# Antibody swaps against a halobacterial DUF7508 protein

The surface this antibody covers on its target, a DUF7508 domain-containing protein from Halobacteria, takes in the N-terminal segment, a helix rich in charged residues, and neighbouring strands and loops.

Target sequence: MPLQKPWRDLDRSAVASAPDRPGVYELGDGSGTVLAVDHGVLRDELKTALAYGDGDRVRWTEAHTLEQARELAADHRERLE

Starting antibody Fv: VH: QVQLVESGGGVVQPGRSLRLSCAASGFTFSKDWMHWVRQAPGKGLEWVAVIWGSGRITYSVDSVKGRFTISRDNSKNTLFLQMNSLRAEDTAVYYCAKYSYGNEGVNGMDVWGQGTTVTVSS VL: QSVLTQPPSVSAAPGQKVTISCSGSSSNIGERFVSWYQQLPGTAPKLLIYDDNKRSSGIPDRFSGSKSGTSTTLGITGLQTGDEADYYCGTGENFDTPMVFGGGTKLTVL

Predicted complex (target, then binder):
């Protein structure tokens, strides 16, 4: 499933905006190409991605559970390949 | 080219069941999320349900939860809606729709079927 | 009531411009892509606009979309009698509800 959201910059503001909740996120480069799709507790995941410089842009959506988020991320990765 | 064709509508009494089908062609069916959308006579569009490409995950509007089941058979390029415990308020034209997502993202329902009519009692 | 609010009807003369508004909230229009649909009388809906402001294939450039905050607008210029239809905005509400439609706007070309 597409995340249905525009990209935003991966920065401290994005990390602060991310909920402390399960979800799916995408990391993108400056051109909007998806670099990675993954899941986790969103604030923790974005904080880690920012710390390691894993992308220029980010977008995310909440899920009800980590299991739901994991399944969505896996399905979305298959569609991108 | 890309086409969706619904079937299985009819007139039924409240409490009965119907199964709708949507035959897909002209695209890689197994990779797309598929939706059912309905429209009661003289009313607007109402999203009903979605199924992921693999068929493992589904969501539906609260009013049909426990009564309607969306499913797919990717080997036959066919989407289904099993409608149980039908009510008068389920009377509508039912459309299947394809939601496309590419690398640039097409966030919208870009292909629709012609619809199939379900009338519950009278 | 739909969480997306559209005027019930709008009208304008042939050749003129009309806009159709759609108001939502920060959780839908404010952070998610909007799409617009045309439904001609007796037909299935057709995608006009996706990703807030991009035209679907085959849609003439007199149709346009825009978004500001939690509101979005469909613009139609050079109105033709064949544009008489119902128009719906749509967007996701959350992970479990990937599409919600506005109540629809009937366009009459006088």
């Amino acid at each position: 499933m597409p995340l249905q959201k525009p990209w935003r910059d991966l920065d401290r503001s994005a990390v602060a905006s991310a909920p402390d909740r399960p979800g799916v996120y995408e990391l993108g480069d400056g051109s909007g190409t998806v670099l990675a799709v993954d899941h986790g507790v969103l604030r923790d995941e974005l904080k880690t991605a920012l710390a390691y410089g894993d992308g220029d842009r980010v977008r995310w959506t909440e899920a009800h559970t980590l299991e739901q988020a994991r399944e969505l991320a896996a399905d979305h990765r298959e569609r991108l390949e | 080219q890309v086409q969706l064709v619904e079937s299985g509508g009819g007139v039924v009494q409240p409490g009965r069941s119907l199964r709708l089908s949507c035959a897909a062609s002209g695209f890689t069916f197994s990779k797309d999320w598929m939706h059912w959308v309905r429209q009661a006579p003289g009313k607007g569009l109402e999203w009903v349900a979605v199924i992921w490409g693999s068929g493992r995950i589904t969501y539906s509007v609260d009013s049909v939860k426990g009564r309607f089941t969306i499913s797919r058979d990717n080997s036959k390029n066919t989407l289904f809606l099993q409608m149980n415990s039908l009510r008068a308020e389920d009377t509508a034209v039912y459309y299947c729709a394809k939601y496309s997502y590419g690398n640039e993202g097409v966030n919208g329902m870009d292909v629709w079927g012609q619809g199939t009519t379900v009338t519950v009692s009278s | 009531q739909s969480v997306l609010t559209q005027p019930p009807s709008v009208s304008a003369a042939p050749g003129q411009k009309v806009t159709i508004s759609c108001s939502g909230s920060s959780s839908n229009i404010g952070e998610r892509f909007v799409s617009w649909y045309q439904q001609l009388p007796g037909t299935a809906p057709k995608l006009l606009i996706y990703d807030d402001n991009k035209r679907s294939s085959g849609i003439p450039d007199r149709f346009s979309g825009s978004k500001s905050g939690t509101s979005t607008t469909l613009g139609i210029t050079g109105l033709q009698t064949g544009d008489e239809a119902d128009y719906y905005c749509g967007t996701g509400e959350n992970f479990d509800t990937p599409m919600v439609f506005g109540g629809g706007t009937k366009l009459t070309v006088l």

H: and L: mark the binder's heavy and light chains, each numbered sequentially, and target residues have no prefix. At the start, the heavy chain meets the helix from Glu71 to Arg79, the light chain meets Lys5, Pro6 and His64, and both reach Met1 and Gln4.

All structures and binding changes here are a model's predictions, not measurements. Each candidate is built from and compared with the parent, the best design so far.

## 1. H:Tyr101→Ala

Problem: What happens when H:Tyr101→Ala removes a ring from CDR-H3?

Solution: Predicted affinity is about unchanged, and the parent stays. The tyrosine lies against His76 and Arg79, whereas alanine only grazes Arg79. New hydrogen bonds, from H:Ser54 to Asp75 and from H:Lys31 to the Glu81 backbone, may offset the loss.

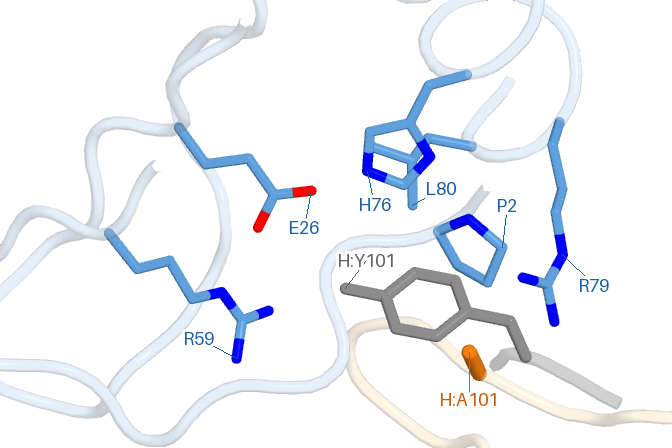
H:Tyr101→Ala, with the old side chain gray, the new one orange, and target residues including His76 and Arg79 blue. These views use one predicted model apiece and draw its polar contacts as dashes; the text goes by what most predictions agree on, which may be fewer bonds.

## 2. H:Tyr101→Phe

Problem: What if H:Tyr101→Phe removes only the hydroxyl?

Solution: The swap is predicted to leave stability much as it is, and is not kept. Phenylalanine still rests on His76 and Arg79 and also reaches Met1, so the hydroxyl seems dispensable in this parent.

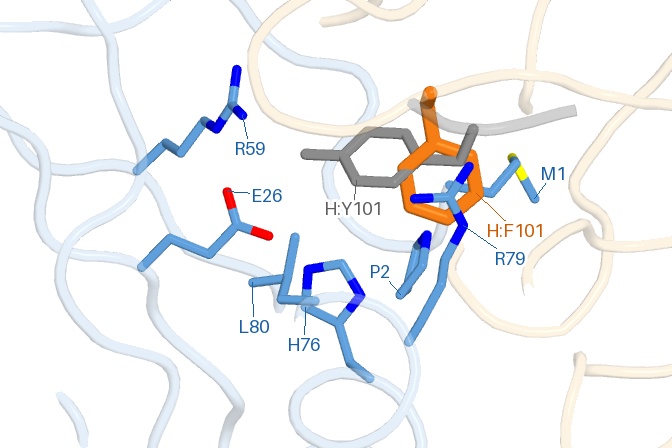
H:Tyr101→Phe beside Met1, His76 and Arg79.

## 3. L:Glu31→Leu/L:Asp96→Lys

Problem: How does L:Glu31→Leu/L:Asp96→Lys, replacing acids in CDR-L1 and CDR-L3, affect the complex?

Solution: Predicted affinity decreases sharply, so the parent stands. In the parent, L:Glu31 forms a salt bridge with Lys5 and L:Asp96 hydrogen-bonds to His64. Leucine cannot pair with a charge, and lysine reverses one. The candidate cannot be placed reliably on the target, and neither swap can be blamed alone.

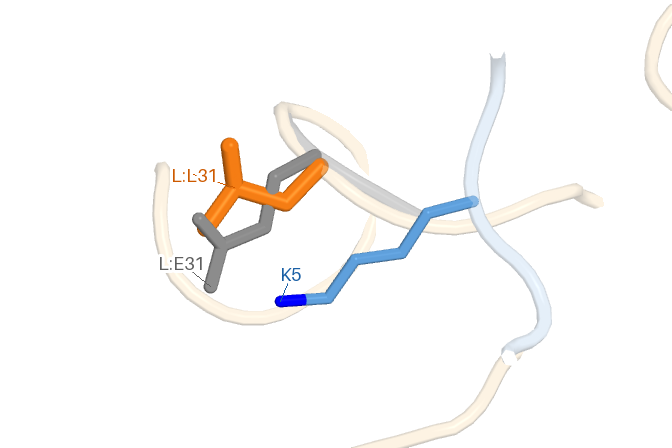
L:Glu31→Leu near Lys5, with the candidate laid onto the parent's pose.

## 4. L:Phe33→Trp

Problem: What does the larger ring of L:Phe33→Trp do in CDR-L1?

Solution: It is predicted to destabilize the complex and is dropped. Phenylalanine lies along Gln4, Lys5 and Pro6, its backbone hydrogen-bonded to that of Gln4. The indole may be too bulky for this close approach, though the candidate's pose is too uncertain to tell.

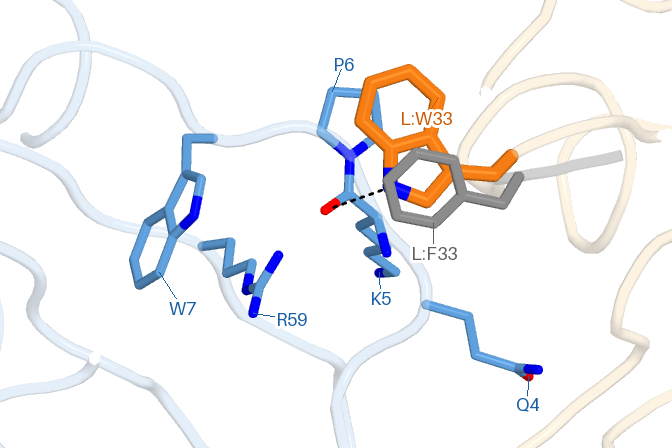
L:Phe33→Trp beside Gln4, Lys5, Pro6 and Trp7.

## 5. L:Arg32→Tyr

Problem: What follows when L:Arg32→Tyr trades a CDR-L1 charge for a ring?

Solution: Predicted affinity increases, and this candidate becomes the parent. Arginine holds a positive charge close to the positive Lys5. Tyrosine sits against Lys5 and Gln4, probably relieving repulsion while preserving packing. Elsewhere, H:Asn103 gains a hydrogen bond to the Val34 backbone and H:Asn107 meets Gln4.

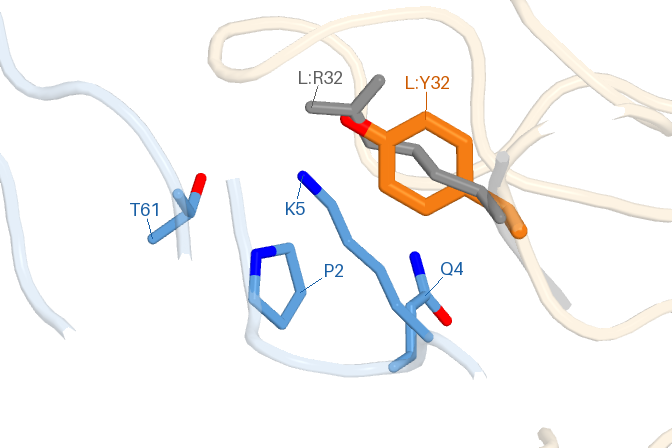
L:Arg32→Tyr with Pro2, Gln4 and Lys5.

## 6. H:Trp52→Leu

Problem: How does CDR-H2 respond to the smaller side chain of H:Trp52→Leu?

Solution: The swap is predicted to stabilize the complex greatly and is carried forward. Tryptophan spreads over Met1, Pro2, Leu72, Asp75 and His76, while leucine touches only Asp75. However, H:Ser54 now hydrogen-bonds to Asp75 through both backbone and side chain, and H:Ile57 meets Glu71. Less bulk plausibly lets the loop settle onto the helix, outweighing a lost salt bridge between H:Arg56 and Glu71.

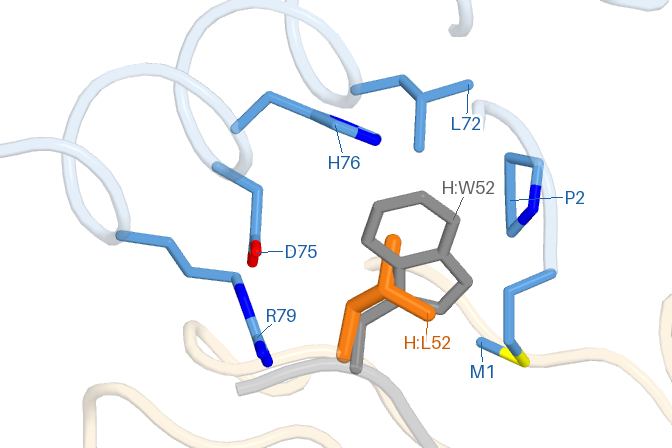
H:Trp52→Leu with Met1, Leu72, Asp75 and His76.

## 7. L:Asp96→Tyr

Problem: What comes of putting an aromatic residue in CDR-L3 with L:Asp96→Tyr?

Solution: Predicted affinity decreases steeply, and aspartate stays. Both residues touch His64 and hydrogen-bond to it, so the contacts do not explain the drop. A preference for a small acid is possible and would fit candidate 3.

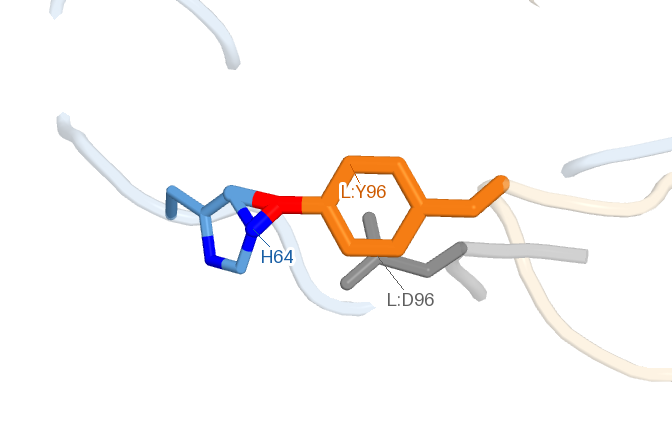
L:Asp96→Tyr next to His64.

## 8. H:Tyr99→Phe

Problem: What is the effect of deleting a CDR-H3 hydroxyl with H:Tyr99→Phe?

Solution: Predicted affinity holds about level, leaving the parent in place. The ring stays on Met1 but loses its packing and hydrogen bond with Gln4, which suggests that those contacts contribute little.

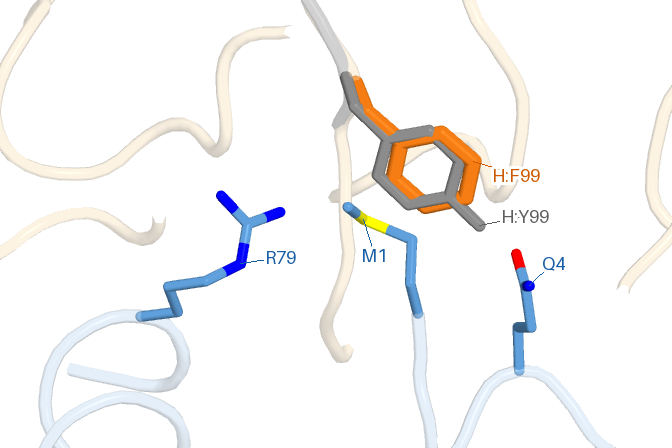
H:Tyr99→Phe with Met1, Gln4 and Arg79.

## 9. L:Glu31→Gln

Problem: How does the complex fare when L:Glu31→Gln turns an acid into an amide?

Solution: Its predicted stability hardly moves, and glutamate is retained. The salt bridge to Lys5 becomes a hydrogen bond, while H:Asp32 gains a salt bridge with Arg79. A neutral polar partner appears to be enough for Lys5.

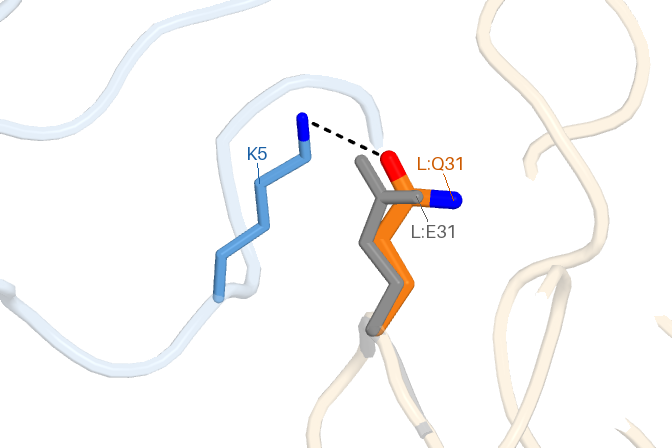
L:Glu31→Gln facing Lys5.

## 10. L:Phe33→Met/L:Asp96→Lys

Problem: What results from L:Phe33→Met/L:Asp96→Lys, which pairs a flexible side chain with a charge reversal?

Solution: Together they are predicted to destabilize the complex, and neither is kept. Methionine preserves the contacts from Gln4 to Pro6, and lysine still hydrogen-bonds to His64. Met1, however, loses packing with H:Trp33 and H:Tyr99 and a backbone hydrogen bond with L:Pro98. Candidate 7 casts suspicion on losing the aspartate, but neither swap is tested alone.

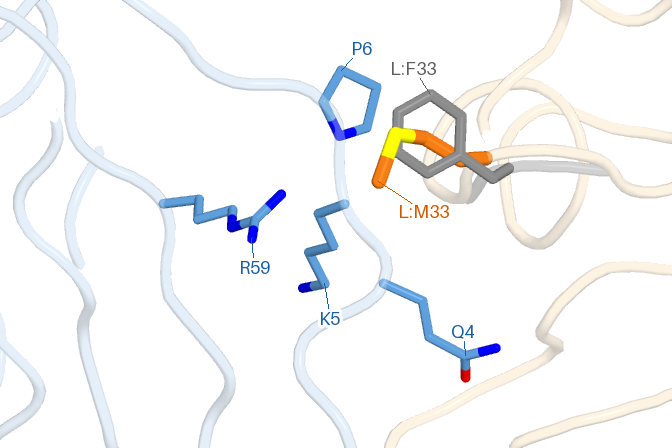
L:Phe33→Met along Gln4, Lys5 and Pro6.

## 11. H:Tyr99→His

Problem: How does a smaller, more polar ring behave in H:Tyr99→His?

Solution: There is little change in predicted affinity, so the parent remains. Histidine keeps the Met1 contact, gives up Gln4 and hydrogen-bonds to Arg79 through its backbone. H:Arg56 gains a salt bridge to Glu71 as H:Ser54 loses a hydrogen bond to Asp75, and these changes may roughly cancel.

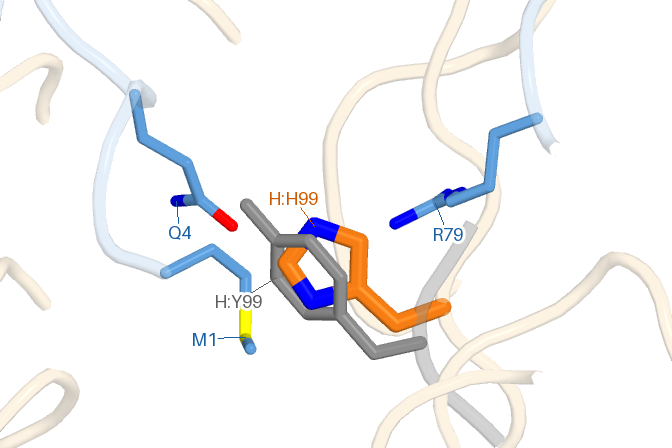
H:Tyr99→His among Met1, Gln4 and Arg79.

## 12. L:Phe33→Tyr

Problem: What does adding a hydroxyl through L:Phe33→Tyr do?

Solution: It is predicted neither to stabilize nor to destabilize the complex appreciably, and is not adopted. Tyrosine repeats phenylalanine's packing from Gln4 to Pro6 and its backbone hydrogen bond. The site seems to accommodate a six-membered ring more readily than tryptophan's fused rings.

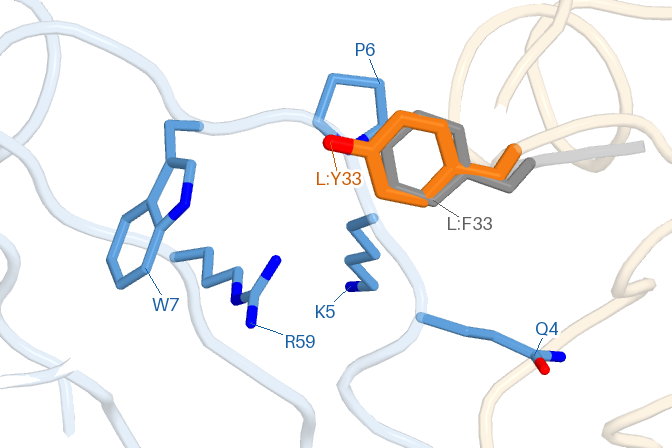
L:Phe33→Tyr beside Gln4, Lys5, Pro6 and Trp7.

## 13. H:Trp33→Lys

Problem: What happens when H:Trp33→Lys brings a positive charge into CDR-H1?

Solution: A large decrease in predicted affinity rules this candidate out. Tryptophan lies against Met1, His76 and Arg79 and hydrogen-bonds to Asp75, whereas lysine merely brushes Gln4. The binder shifts, losing hydrogen bonds from H:Gly53 to Asp75 and from H:Tyr101 to Glu26. Repulsion from Arg79 may compound the lost packing.

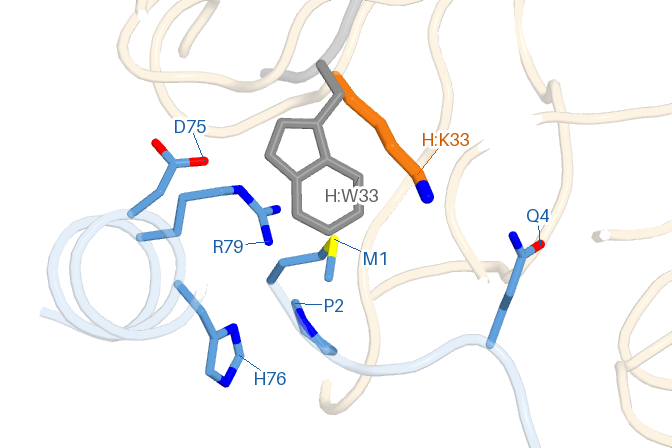
H:Trp33→Lys with Met1, Gln4, Asp75, His76 and Arg79.

## 14. H:Tyr59→Ala/H:Ser100→Arg

Problem: How does H:Tyr59→Ala/H:Ser100→Arg fare, trimming a CDR-H2 residue and enlarging one in CDR-H3?

Solution: Predicted affinity decreases, and the pair is discarded. The tyrosine only skims Pro2 and Leu72, alanine skims Met1, and neither residue at H:100 touches the target steadily. The effect may be indirect, since Met1 loses packing with H:Tyr99 and its backbone bond with L:Pro98. Each swap's share is unknown.

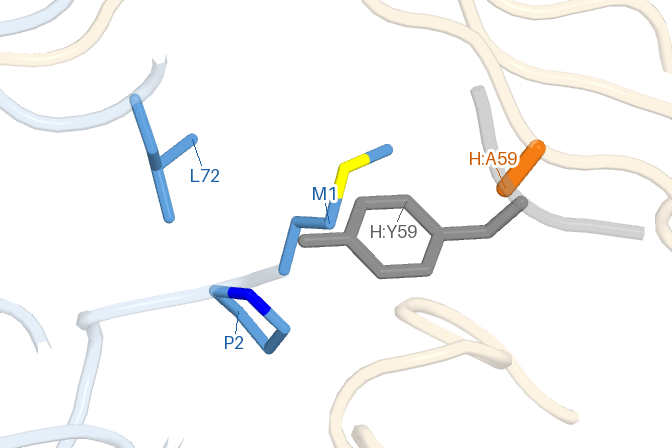
H:Tyr59→Ala near Met1, Pro2 and Leu72.

## 15. H:Trp33→Asp/H:Tyr99→Thr

Problem: What follows when H:Trp33→Asp/H:Tyr99→Thr replaces aromatic rings with small polar groups?

Solution: The pair is predicted to stabilize the complex, and both swaps are kept. Aspartate trades tryptophan's packing and Asp75 hydrogen bond for a salt bridge with Arg79 and a hydrogen bond to the Met1 backbone. Threonine leaves Gln4 and scarcely reaches Met1, while H:Arg56 gains a salt bridge with Glu78. Charge pairing at H:33 would fit the opposite result with lysine, but the gain can only be assigned to the pair.

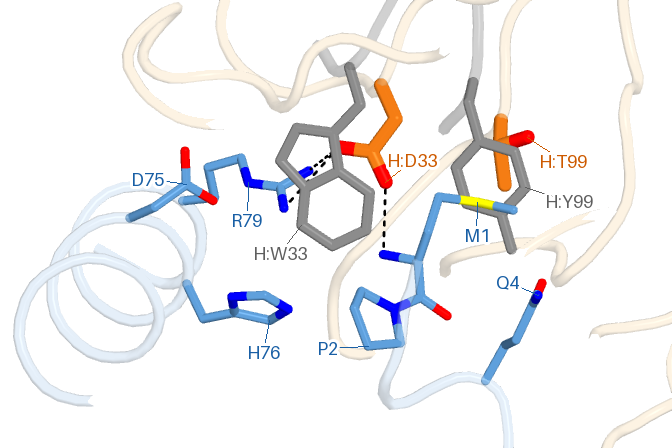
H:Trp33→Asp/H:Tyr99→Thr with Met1, Gln4, Asp75 and Arg79.

## What this target wants from a binder

Candidate 15 is the best design overall. It carries L:Arg32→Tyr/H:Trp52→Leu/H:Trp33→Asp/H:Tyr99→Thr, with a confidently modelled interface and a predicted affinity far above that of the start.

Final sequence: VH: QVQLVESGGGVVQPGRSLRLSCAASGFTFSKDDMHWVRQAPGKGLEWVAVILGSGRITYSVDSVKGRFTISRDNSKNTLFLQMNSLRAEDTAVYYCAKTSYGNEGVNGMDVWGQGTTVTVSS VL: QSVLTQPPSVSAAPGQKVTISCSGSSSNIGEYFVSWYQQLPGTAPKLLIYDDNKRSSGIPDRFSGSKSGTSTTLGITGLQTGDEADYYCGTGENFDTPMVFGGGTKLTVL

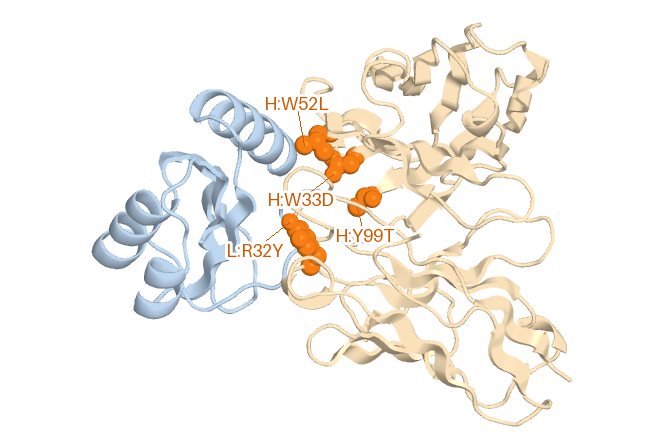
The final complex, with the target pale blue, the binder pale orange and side chains that differ from the start as orange spheres.

Along the helix, the predictions favor polar pairing over aromatic bulk. Leucine suits H:52, with H:Ser54 hydrogen-bonding to Asp75 and H:Arg56 pairing with Glu78. Aspartate at H:33, accompanied by threonine at H:99, engages Arg79 and Met1. H:99 also accepts other rings, and H:101 tolerates alanine or phenylalanine, at least in the starting design.

On the light chain, they favor glutamate or glutamine at L:31 and an uncharged tyrosine at L:32 beside Lys5. They also favor phenylalanine or tyrosine at L:33 along Gln4 to Pro6, and aspartate at L:96 against His64.

The predictions argue against positive charge at L:32 or H:33, near Lys5 and Arg79 respectively, against tryptophan at L:33 or H:52, against the pair H:Tyr59→Ala/H:Ser100→Arg, and against giving up L:Asp96.